# Shaping a minibinder against a metallo-beta-lactamase domain-containing protein

Our target is a metallo-beta-lactamase domain-containing protein from Pseudomonadota.

Target sequence: MPDCIRIGDIDVRVVDQPHGNITSAGLRFDSNDKSIGYATDFHEMTSDMRALYTGLDLWVVDALRRAPHPTHPNLDAVLEWAGELAPRHTVLVHMDQSMDYAALSAALPKSIEPGYDGMEVL

Starting binder: GLDRIRFGSAAALAADDPELRRAVELADRIAREVRREHPELVRNPADFERELRRRFAEEGLSTGEFHFLKKLAEAWSLVRWLLNR

Predicted complex (target, then binder):
């Protein structure tokens, strides 16, 4: 079940995400009129996750590779979910070496952006 | 690329919850110790995460607490950066 906490002026909601044989945390941040979802370390989109990640301004989401993977989503799955959830913007993260930034940028819809090497979590 | 997760950024997130702040500060200390003691792991995110999880277990933090704190630190730094674009 999702938890809800407030840190400063940001509301943080949490959802359980399946990640192989364990559970990982998915996060939604709401501050003023902005909403950001953070979905990493998961392999399946549950109904609770869909409820959490609806109506986002930005969705940051794990997209490991094009080929299927047992514990992380592949690109096609993420594109399908992004189409369903319709966030205003999507950033793909945790991509492996097979995911070329230039090729992805050319093929992806304008609302979906691959993460790049200079994008660091500070 | 390199694992650039910084638990210290999450300490600012936890300012209004003293128990969460202490957990984040402990996590930050452990991450710094692992980087110092095992610099070779910084280039391998899976091995680095495995060692962090082992150290968290030694301090009595559950796997769930580890994953939550990791996600908070990753998310907060990125969220602040993106909100300021």
């Amino acid at each position: 079940m999702p938890d809800c906490i407030r840190i400063g002026d940001i509301d943080v909601r949490v959802v359980d995400q399946p990640h192989g044989n364990i559970t990982s945390a998915g996060l939604r941040f709401d501050s003023n009129d902005k909403s950001i979802g953070y979905a990493t370390d998961f392999h399946e989109m549950t109904s609770d996750m869909r409820a959490l990640y609806t109506g986002l301004d930005l969705w940051v989401v794990d997209a490991l590779r094009r080929a299927p993977h047992p514990t992380h989503p592949n690109l096609d799955a993420v594109l399908e979910w992004a189409g369903e959830l319709a966030p205003r913007h999507t950033v793909l993260v945790h991509m492996d070496q097979s995911m070329d930034y230039a090729a992805l940028s050319a093929a992806l819809p304008k609302s979906i952006e691959p993460g790049y090497d200079g994008m660091e979590v500070l | 690329g390199l694992d650039r997760i910084r638990f210290g950024s999450a300490a600012a997130l936890a300012a209004d919850d003293p128990e969460l702040r202490r957990a984040v500060e402990l996590a930050d200390r452990i991450a710094r110790e692992v980087r110092r003691e095992h610099p070779e792991l910084v280039r391998n995110p899976a091995d680095f995460e495995r060692e962090l999880r082992r150290r968290f277990a030694e301090e009595g933090l559950s796997t769930g607490e580890f994953h939550f704190l990791k996600k908070l630190a990753e998310a907060w730094s990125l969220v602040r950066w993106l909100l300021n674009r």

Every structure and outcome here is a computed prediction, and none has been confirmed by experiment.

## The middle of helix 5

We begin by swapping serine 77 to proline in the binder's fifth helix, where the serine hydrogen-bonds to the backbone of target Leu122. This swap is predicted to favor binding, so the mutant becomes the incumbent, the design we build on. The proline makes no lasting contact with the target, which leaves the gain unexplained.

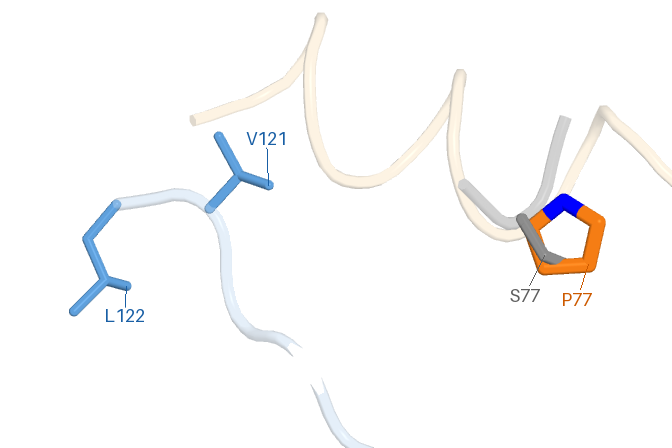
Serine 77 to proline, with the old side chain in gray, the new one in orange, and target Val121 and Leu122 in blue. Each close-up shows one of several predicted models, with close polar atoms joined by dashes; a bond that most other predictions lack is treated as absent in the text.

Next is leucine 72 to arginine, replacing a side chain that rests against target Phe29. This mutant loses a great deal of predicted affinity, and we keep the leucine. No reliable bound arrangement emerges, plausibly because a charge is costly to bury against a hydrophobic surface.

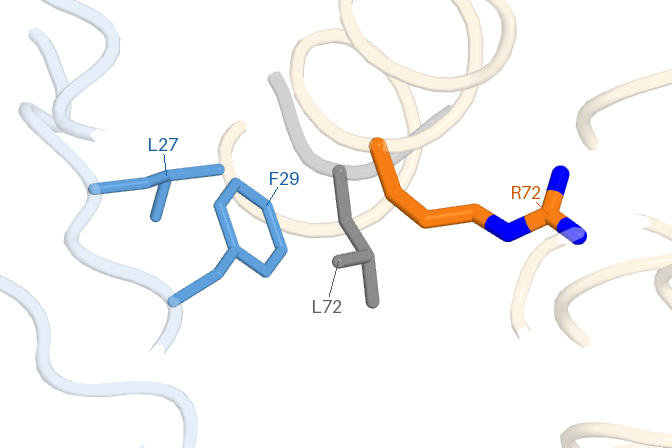
Leucine 72 to arginine, beside target Leu27 and Phe29.

Now take lysine 71 to alanine. The lysine lies against target Ala25, Leu27 and Tyr38, and hydrogen-bonds to Thr40 and the Ala25 backbone. The predicted effect on binding is favorable, and we carry the alanine forward. It still touches target Leu27 and Tyr38, while the binder shifts and brings its Pro45 against target Leu64, His94 and Met95. A small side chain may let the helix settle more comfortably on the target's strands.

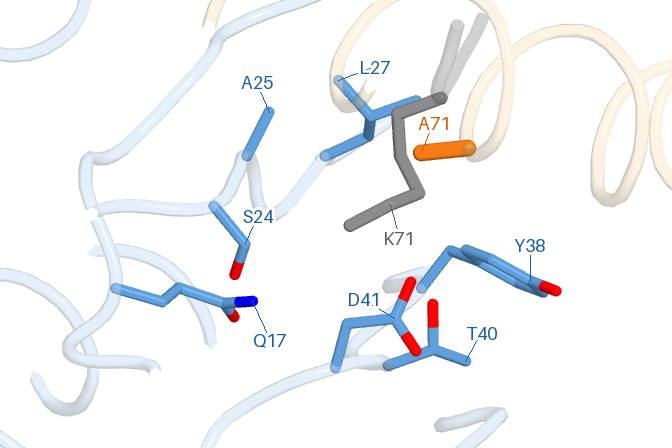
Lysine 71 to alanine, among target Ala25, Leu27, Tyr38, Thr40 and Asp41.

The next mutant combines aspartate 3 to asparagine, alanine 71 to tyrosine and leucine 78 to alanine. On the target, the aspartate sits near the like-charged Asp117, the alanine meets Leu27 and Tyr38, and the leucine meets Val121. When these swaps enter the incumbent, modelled binding declines, so we drop them. Binder positions 3 and 78 lose touch, while the tyrosine spreads onto target Ser24 and Ala25 and hydrogen-bonds to Asp41. The binder moves, perhaps pushed by that ring, though we cannot blame one swap.

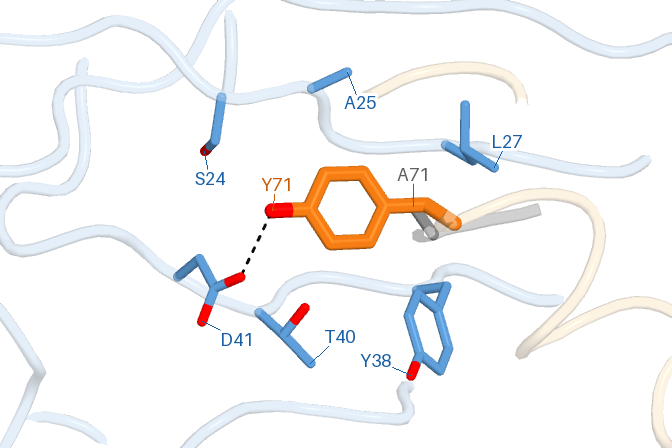
Alanine 71 to tyrosine, with target Ser24, Ala25, Leu27, Tyr38 and Asp41.

Farther along the helix, we try leucine 78 to tyrosine with tryptophan 81 to arginine. The old residues touch target Val121 and Glu120, respectively. Here the pair raises predicted binding, and both join the incumbent. The tyrosine reaches target Val60, and the arginine leans on target Val121 and hydrogen-bonds to the Met119 backbone. Binder Arg85 gains a salt bridge to target Asp9 and a hydrogen bond to Ser31, while binder Pro45 lets go. The new contacts probably outweigh that loss, but either swap could be responsible.

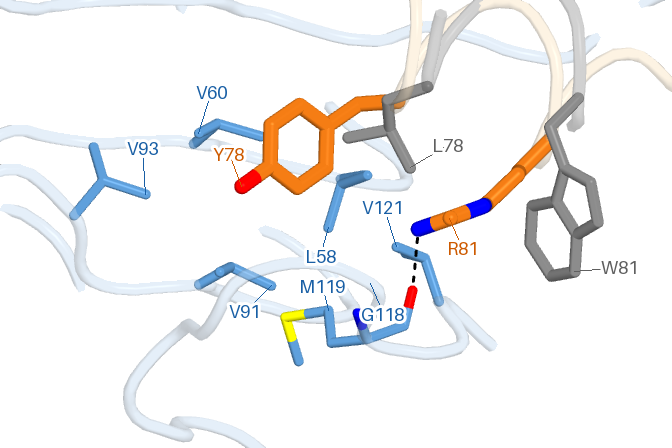
Leucine 78 to tyrosine and tryptophan 81 to arginine, near target Val60, Met119 and Val121.

## Around the target's Tyr38 and Phe29

What about glutamate 74 to isoleucine? The glutamate both presses against target Tyr38 and hydrogen-bonds to it. This swap within the binding region strongly disfavors predicted binding, so the glutamate stays. Isoleucine still touches Tyr38 but cannot make the hydrogen bond, which suggests that this spot needs a polar partner.

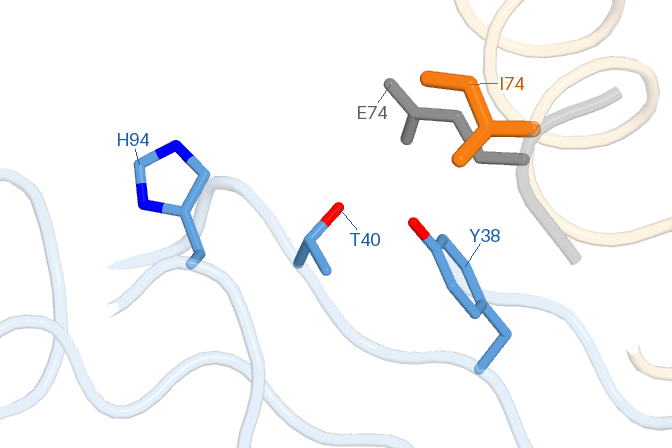
Glutamate 74 to isoleucine, with target Tyr38, Thr40 and His94.

Now we make four swaps together: aspartate 17 to asparagine, alanine 23 to lysine, histidine 67 to glutamine and leucine 72 to phenylalanine. The first two sites, in a loop and in helix 2, have no stable partner. The histidine touches target Ser24, and the leucine touches target Leu27 and Phe29. This mutant gains predicted affinity and becomes the incumbent.

The asparagine hydrogen-bonds to the backbone of target Arg6 and touches Ile7, and neighboring binder Asp16 settles on target Ile7 and Gly8. The lysine stays unengaged, the glutamine keeps target Ser24, and the phenylalanine spans target Ile7 and Phe29. Closer packing around Ile7 may underlie the group's gain.

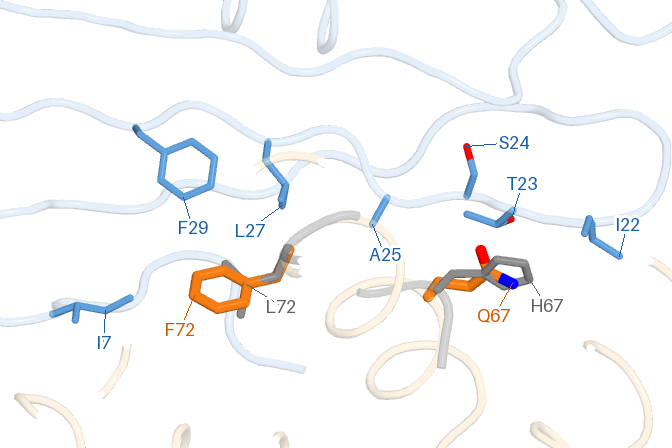
Histidine 67 to glutamine and leucine 72 to phenylalanine, with target Ile7, Ser24, Leu27 and Phe29.

Consider a set of aromatic swaps: asparagine 17 to tryptophan, with alanine 71, proline 77 and leucine 82 each to phenylalanine. On the target, the asparagine holds Arg6 and Ile7, the alanine meets Ala25, Leu27 and Tyr38, and the leucine meets Ile36, while the proline is free. The computed effect on binding is severely detrimental, and the incumbent stands.

The tryptophan keeps target Ile7 but loses the backbone hydrogen bond. Binder Phe71 lies on target Ser24, Ala25 and Asp41, binder Phe77 only grazes target Met119, and binder Phe82 makes broader contact around target Ile36. The binder shifts again, so crowding at 71 is one suspect.

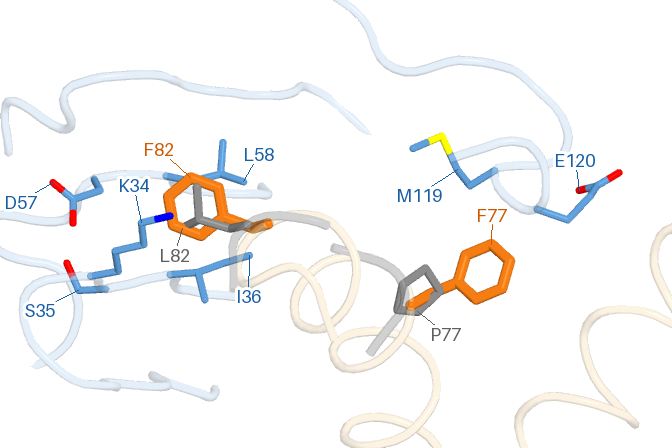
Leucine 82 and proline 77 each to phenylalanine, with target Lys34, Ile36, Leu58 and Met119.

We then pair phenylalanine 68 to alanine with glutamate 74 to glutamine. The ring covers target Met1, Ile5, Val14 and Leu27, and the glutamate bonds to target Tyr38 near the like-charged Asp41. With these swaps in the incumbent, predicted binding declines, and we keep neither. The alanine reaches only Met1, and the glutamine touches Tyr38 without the hydrogen bond. Either loss might outweigh any relief of charge repulsion.

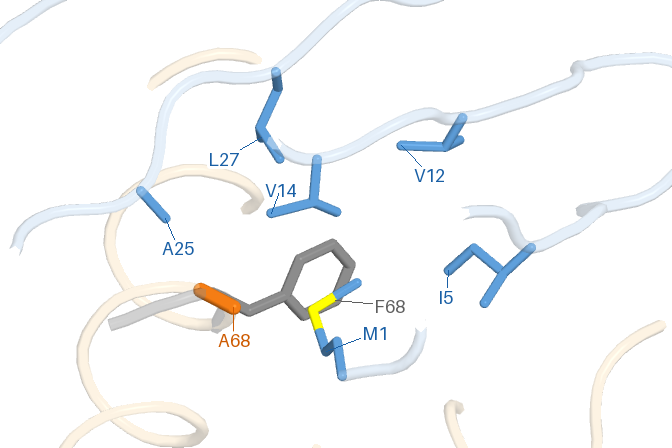
Phenylalanine 68 to alanine, with target Met1, Ile5, Val14 and Leu27.

## Along helix 5, end to end

Our next mutant carries arginine 6 to tyrosine, tryptophan 76 to phenylalanine and leucine 82 to phenylalanine. The arginine touches target Leu122, the tryptophan has no regular partner, and the leucine touches target Ile36. Here the swaps raise modelled binding, and all three go forward. Only binder Phe82 among them engages the target, covering Lys34, Ile36, Asp57 and Leu58. Binder Glu74 also gains a hydrogen bond to target Thr40, and binder Tyr78 reaches target Val93. The wider packing at 82 is a likely contributor, although it is never tested alone.

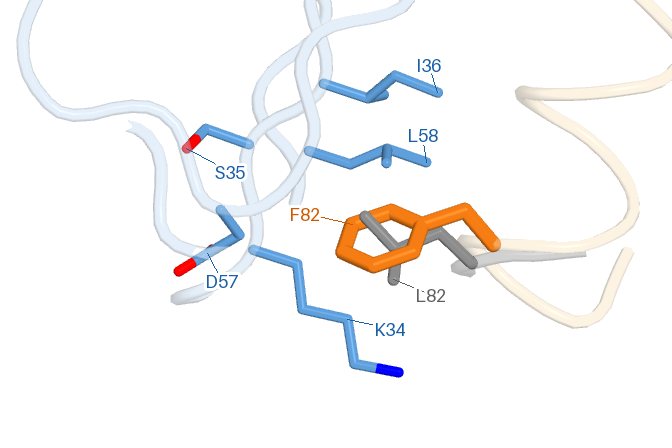
Leucine 82 to phenylalanine, with target Lys34, Ile36, Asp57 and Leu58.

Suppose we return phenylalanine 72 to leucine, where the ring touches target Ile7 and Phe29. This mutant loses predicted affinity, so phenylalanine remains. Leucine reaches the same partners, but binder Asp16 and Asn17 stop resting on target Ile7. This isolates a benefit of the ring, which perhaps fills the space better and supports the nearby loop.

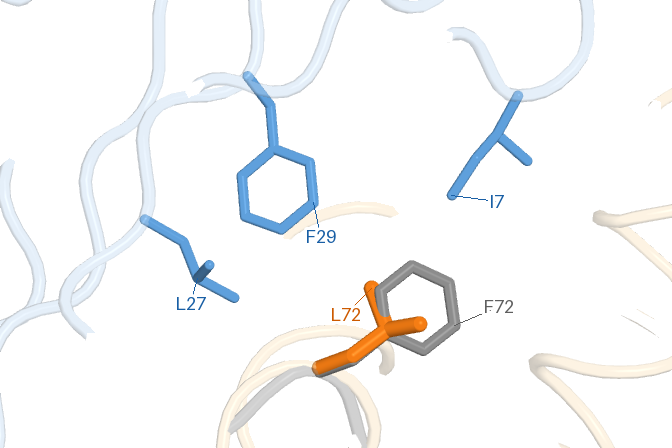
Phenylalanine 72 to leucine, beside target Ile7, Leu27 and Phe29.

Earlier in the helix, glutamate 65 to aspartate shortens a side chain with no persistent target contact. The predicted effect is about neutral, and we keep the incumbent. The aspartate finds no partner either, which probably explains the indifference.

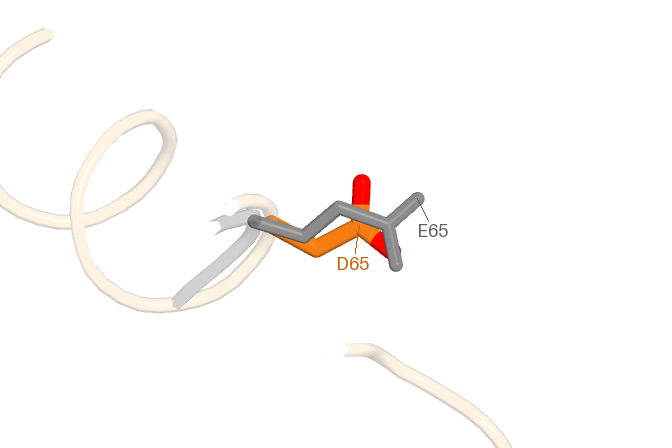
Glutamate 65 to aspartate, with no target residue near enough to draw.

Now come phenylalanine 68 to methionine, valine 79 to proline and arginine 85 to methionine. On the target, the ring covers the patch around Val14, the valine meets Phe29 and Ile36, and the arginine engages Asp9, Ile10 and Ser31. When we introduce these swaps, predicted binding falls sharply, and we discard them. The binder cannot be placed with confidence, so we have no new contacts to read. Proline may distort the helix here, though the lost ring or salt bridge could also matter.

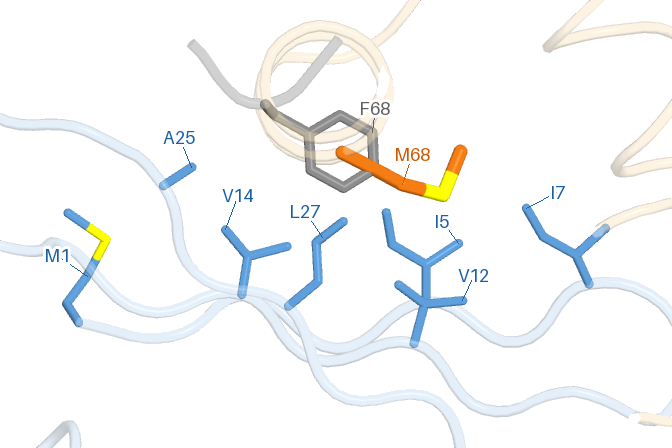
Phenylalanine 68 to methionine, with target Met1, Ile5, Val14 and Leu27.

## Helices 1 and 2 and their neighbors

In the loop between these helices, we swap aspartate 16 to serine. The aspartate lies against target Ile7 and Gly8. Here the swap keeps predicted binding roughly steady, and the incumbent stays. Serine trades that packing for a hydrogen bond to the Gly8 backbone, while binder Glu74 loses its bond to target Thr40, so gains and losses may cancel.

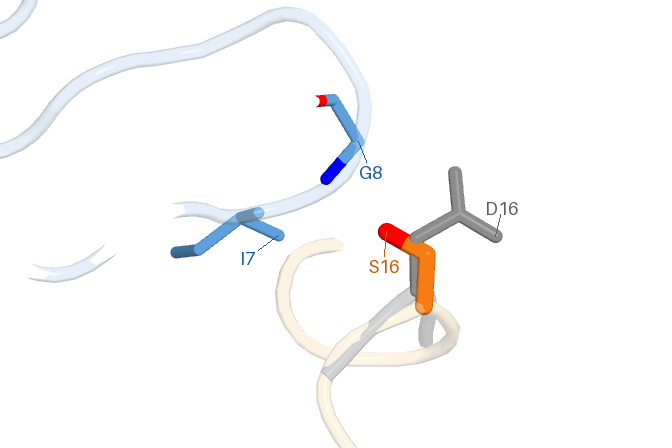
Aspartate 16 to serine, beside target Ile7 and Gly8.

Glutamate 25 to arginine reverses a charge in helix 2, at a site with no settled target contact. The swap has an essentially neutral influence on modelled binding, and we leave it out. The arginine is also unengaged, presumably too distant for its charge to matter.

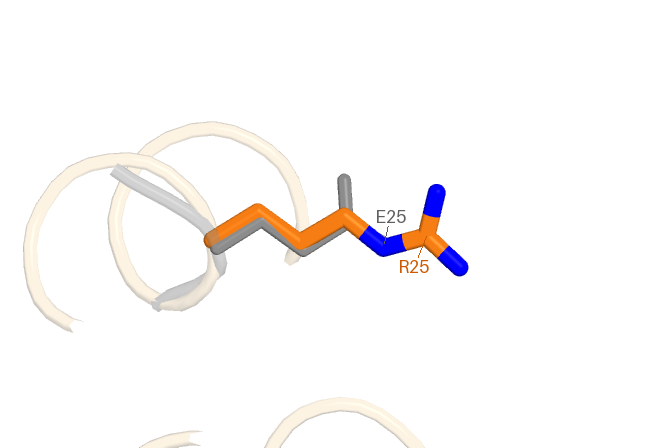
Glutamate 25 to arginine, with no target residue within drawing range.

We now combine alanine 14 to leucine, phenylalanine 68 to isoleucine, alanine 71 to isoleucine and phenylalanine 82 to tryptophan. Binder Ala14 just brushes target Ile7, binder Ala71 meets target Ala25 and Leu27, and the two rings cover their patches around target Val14 and Ile36. This mutant suffers a large loss of predicted affinity and is set aside.

The binder shifts, and its loop loses contacts with target Arg6, Ile7 and Gly8. The new leucine finds target Val14, binder Ile68 scarcely reaches target Ala25, and binder Ile71 adds target Tyr38. The tryptophan lies on target Ile36, Leu58 and His89. Lost packing at 68 and added bulk at 71 are plausible causes that we cannot separate from the other swaps.

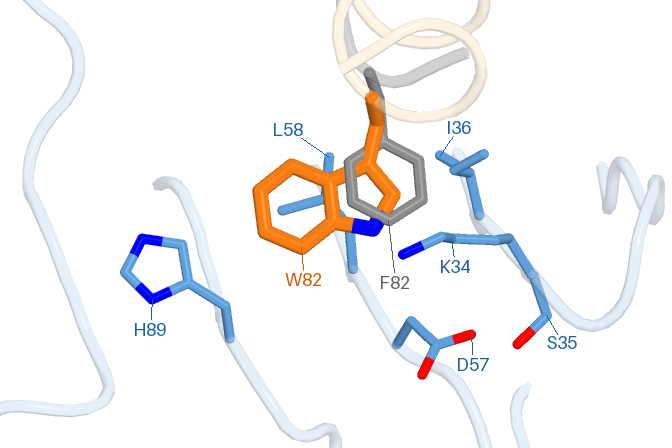
Phenylalanine 82 to tryptophan, with target Lys34, Ile36, Asp57, Leu58 and His89.

## The whole interface

The best design overall is the mutant that brings in Tyr6, Phe76 and Phe82. It also inherits Asn17, Lys23, Gln67, Ala71, Phe72, Pro77, Tyr78 and Arg81. Its interface is confidently modelled, and it is predicted to bind far better than the starting binder.

Final binder: GLDRIYFGSAAALAADNPELRRKVELADRIAREVRREHPELVRNPADFERELRRRFAEEGLSTGEFQFLKAFAEAFPYVRRFLNR

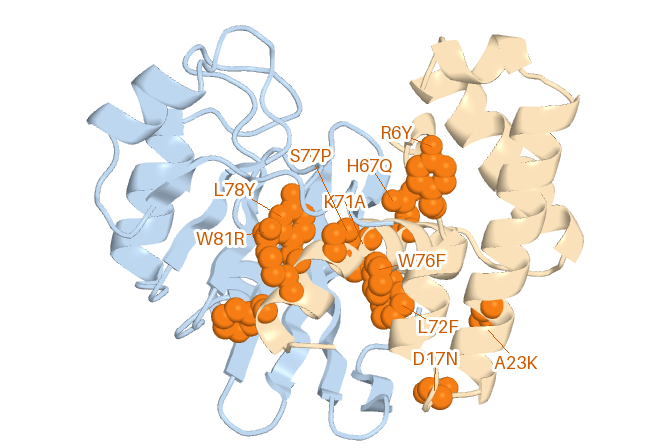
The final complex, with the target in pale blue, the binder in pale orange, and side chains that differ from the start as orange spheres.

So what does this target want? The predictions favor a helix that lays hydrophobic side chains across its strands. That means binder Phe68 on the patch around target Val14, binder Phe72 against target Ile7 and Phe29, and binder Val79 against target Phe29 and Ile36. Binder Tyr78 and Phe82 extend this surface toward target Val60 and Leu58. Among these rings, only Phe72 has its benefit shown in isolation.

The predictions also favor a small alanine at binder position 71 and a glutamate at 74 that hydrogen-bonds to target Tyr38. At the edges, the best design has binder Asn17 bonded to the backbone of target Arg6, and binder Lys70 and Arg85 salt-bridged to target Asp41 and Asp9, respectively.

They argue against arginine at binder position 72 and against giving up the hydrogen bond at 74. More tentatively, since these swaps come in groups, they discourage bulky replacements at 71, loss of the ring at 68 and proline at 79.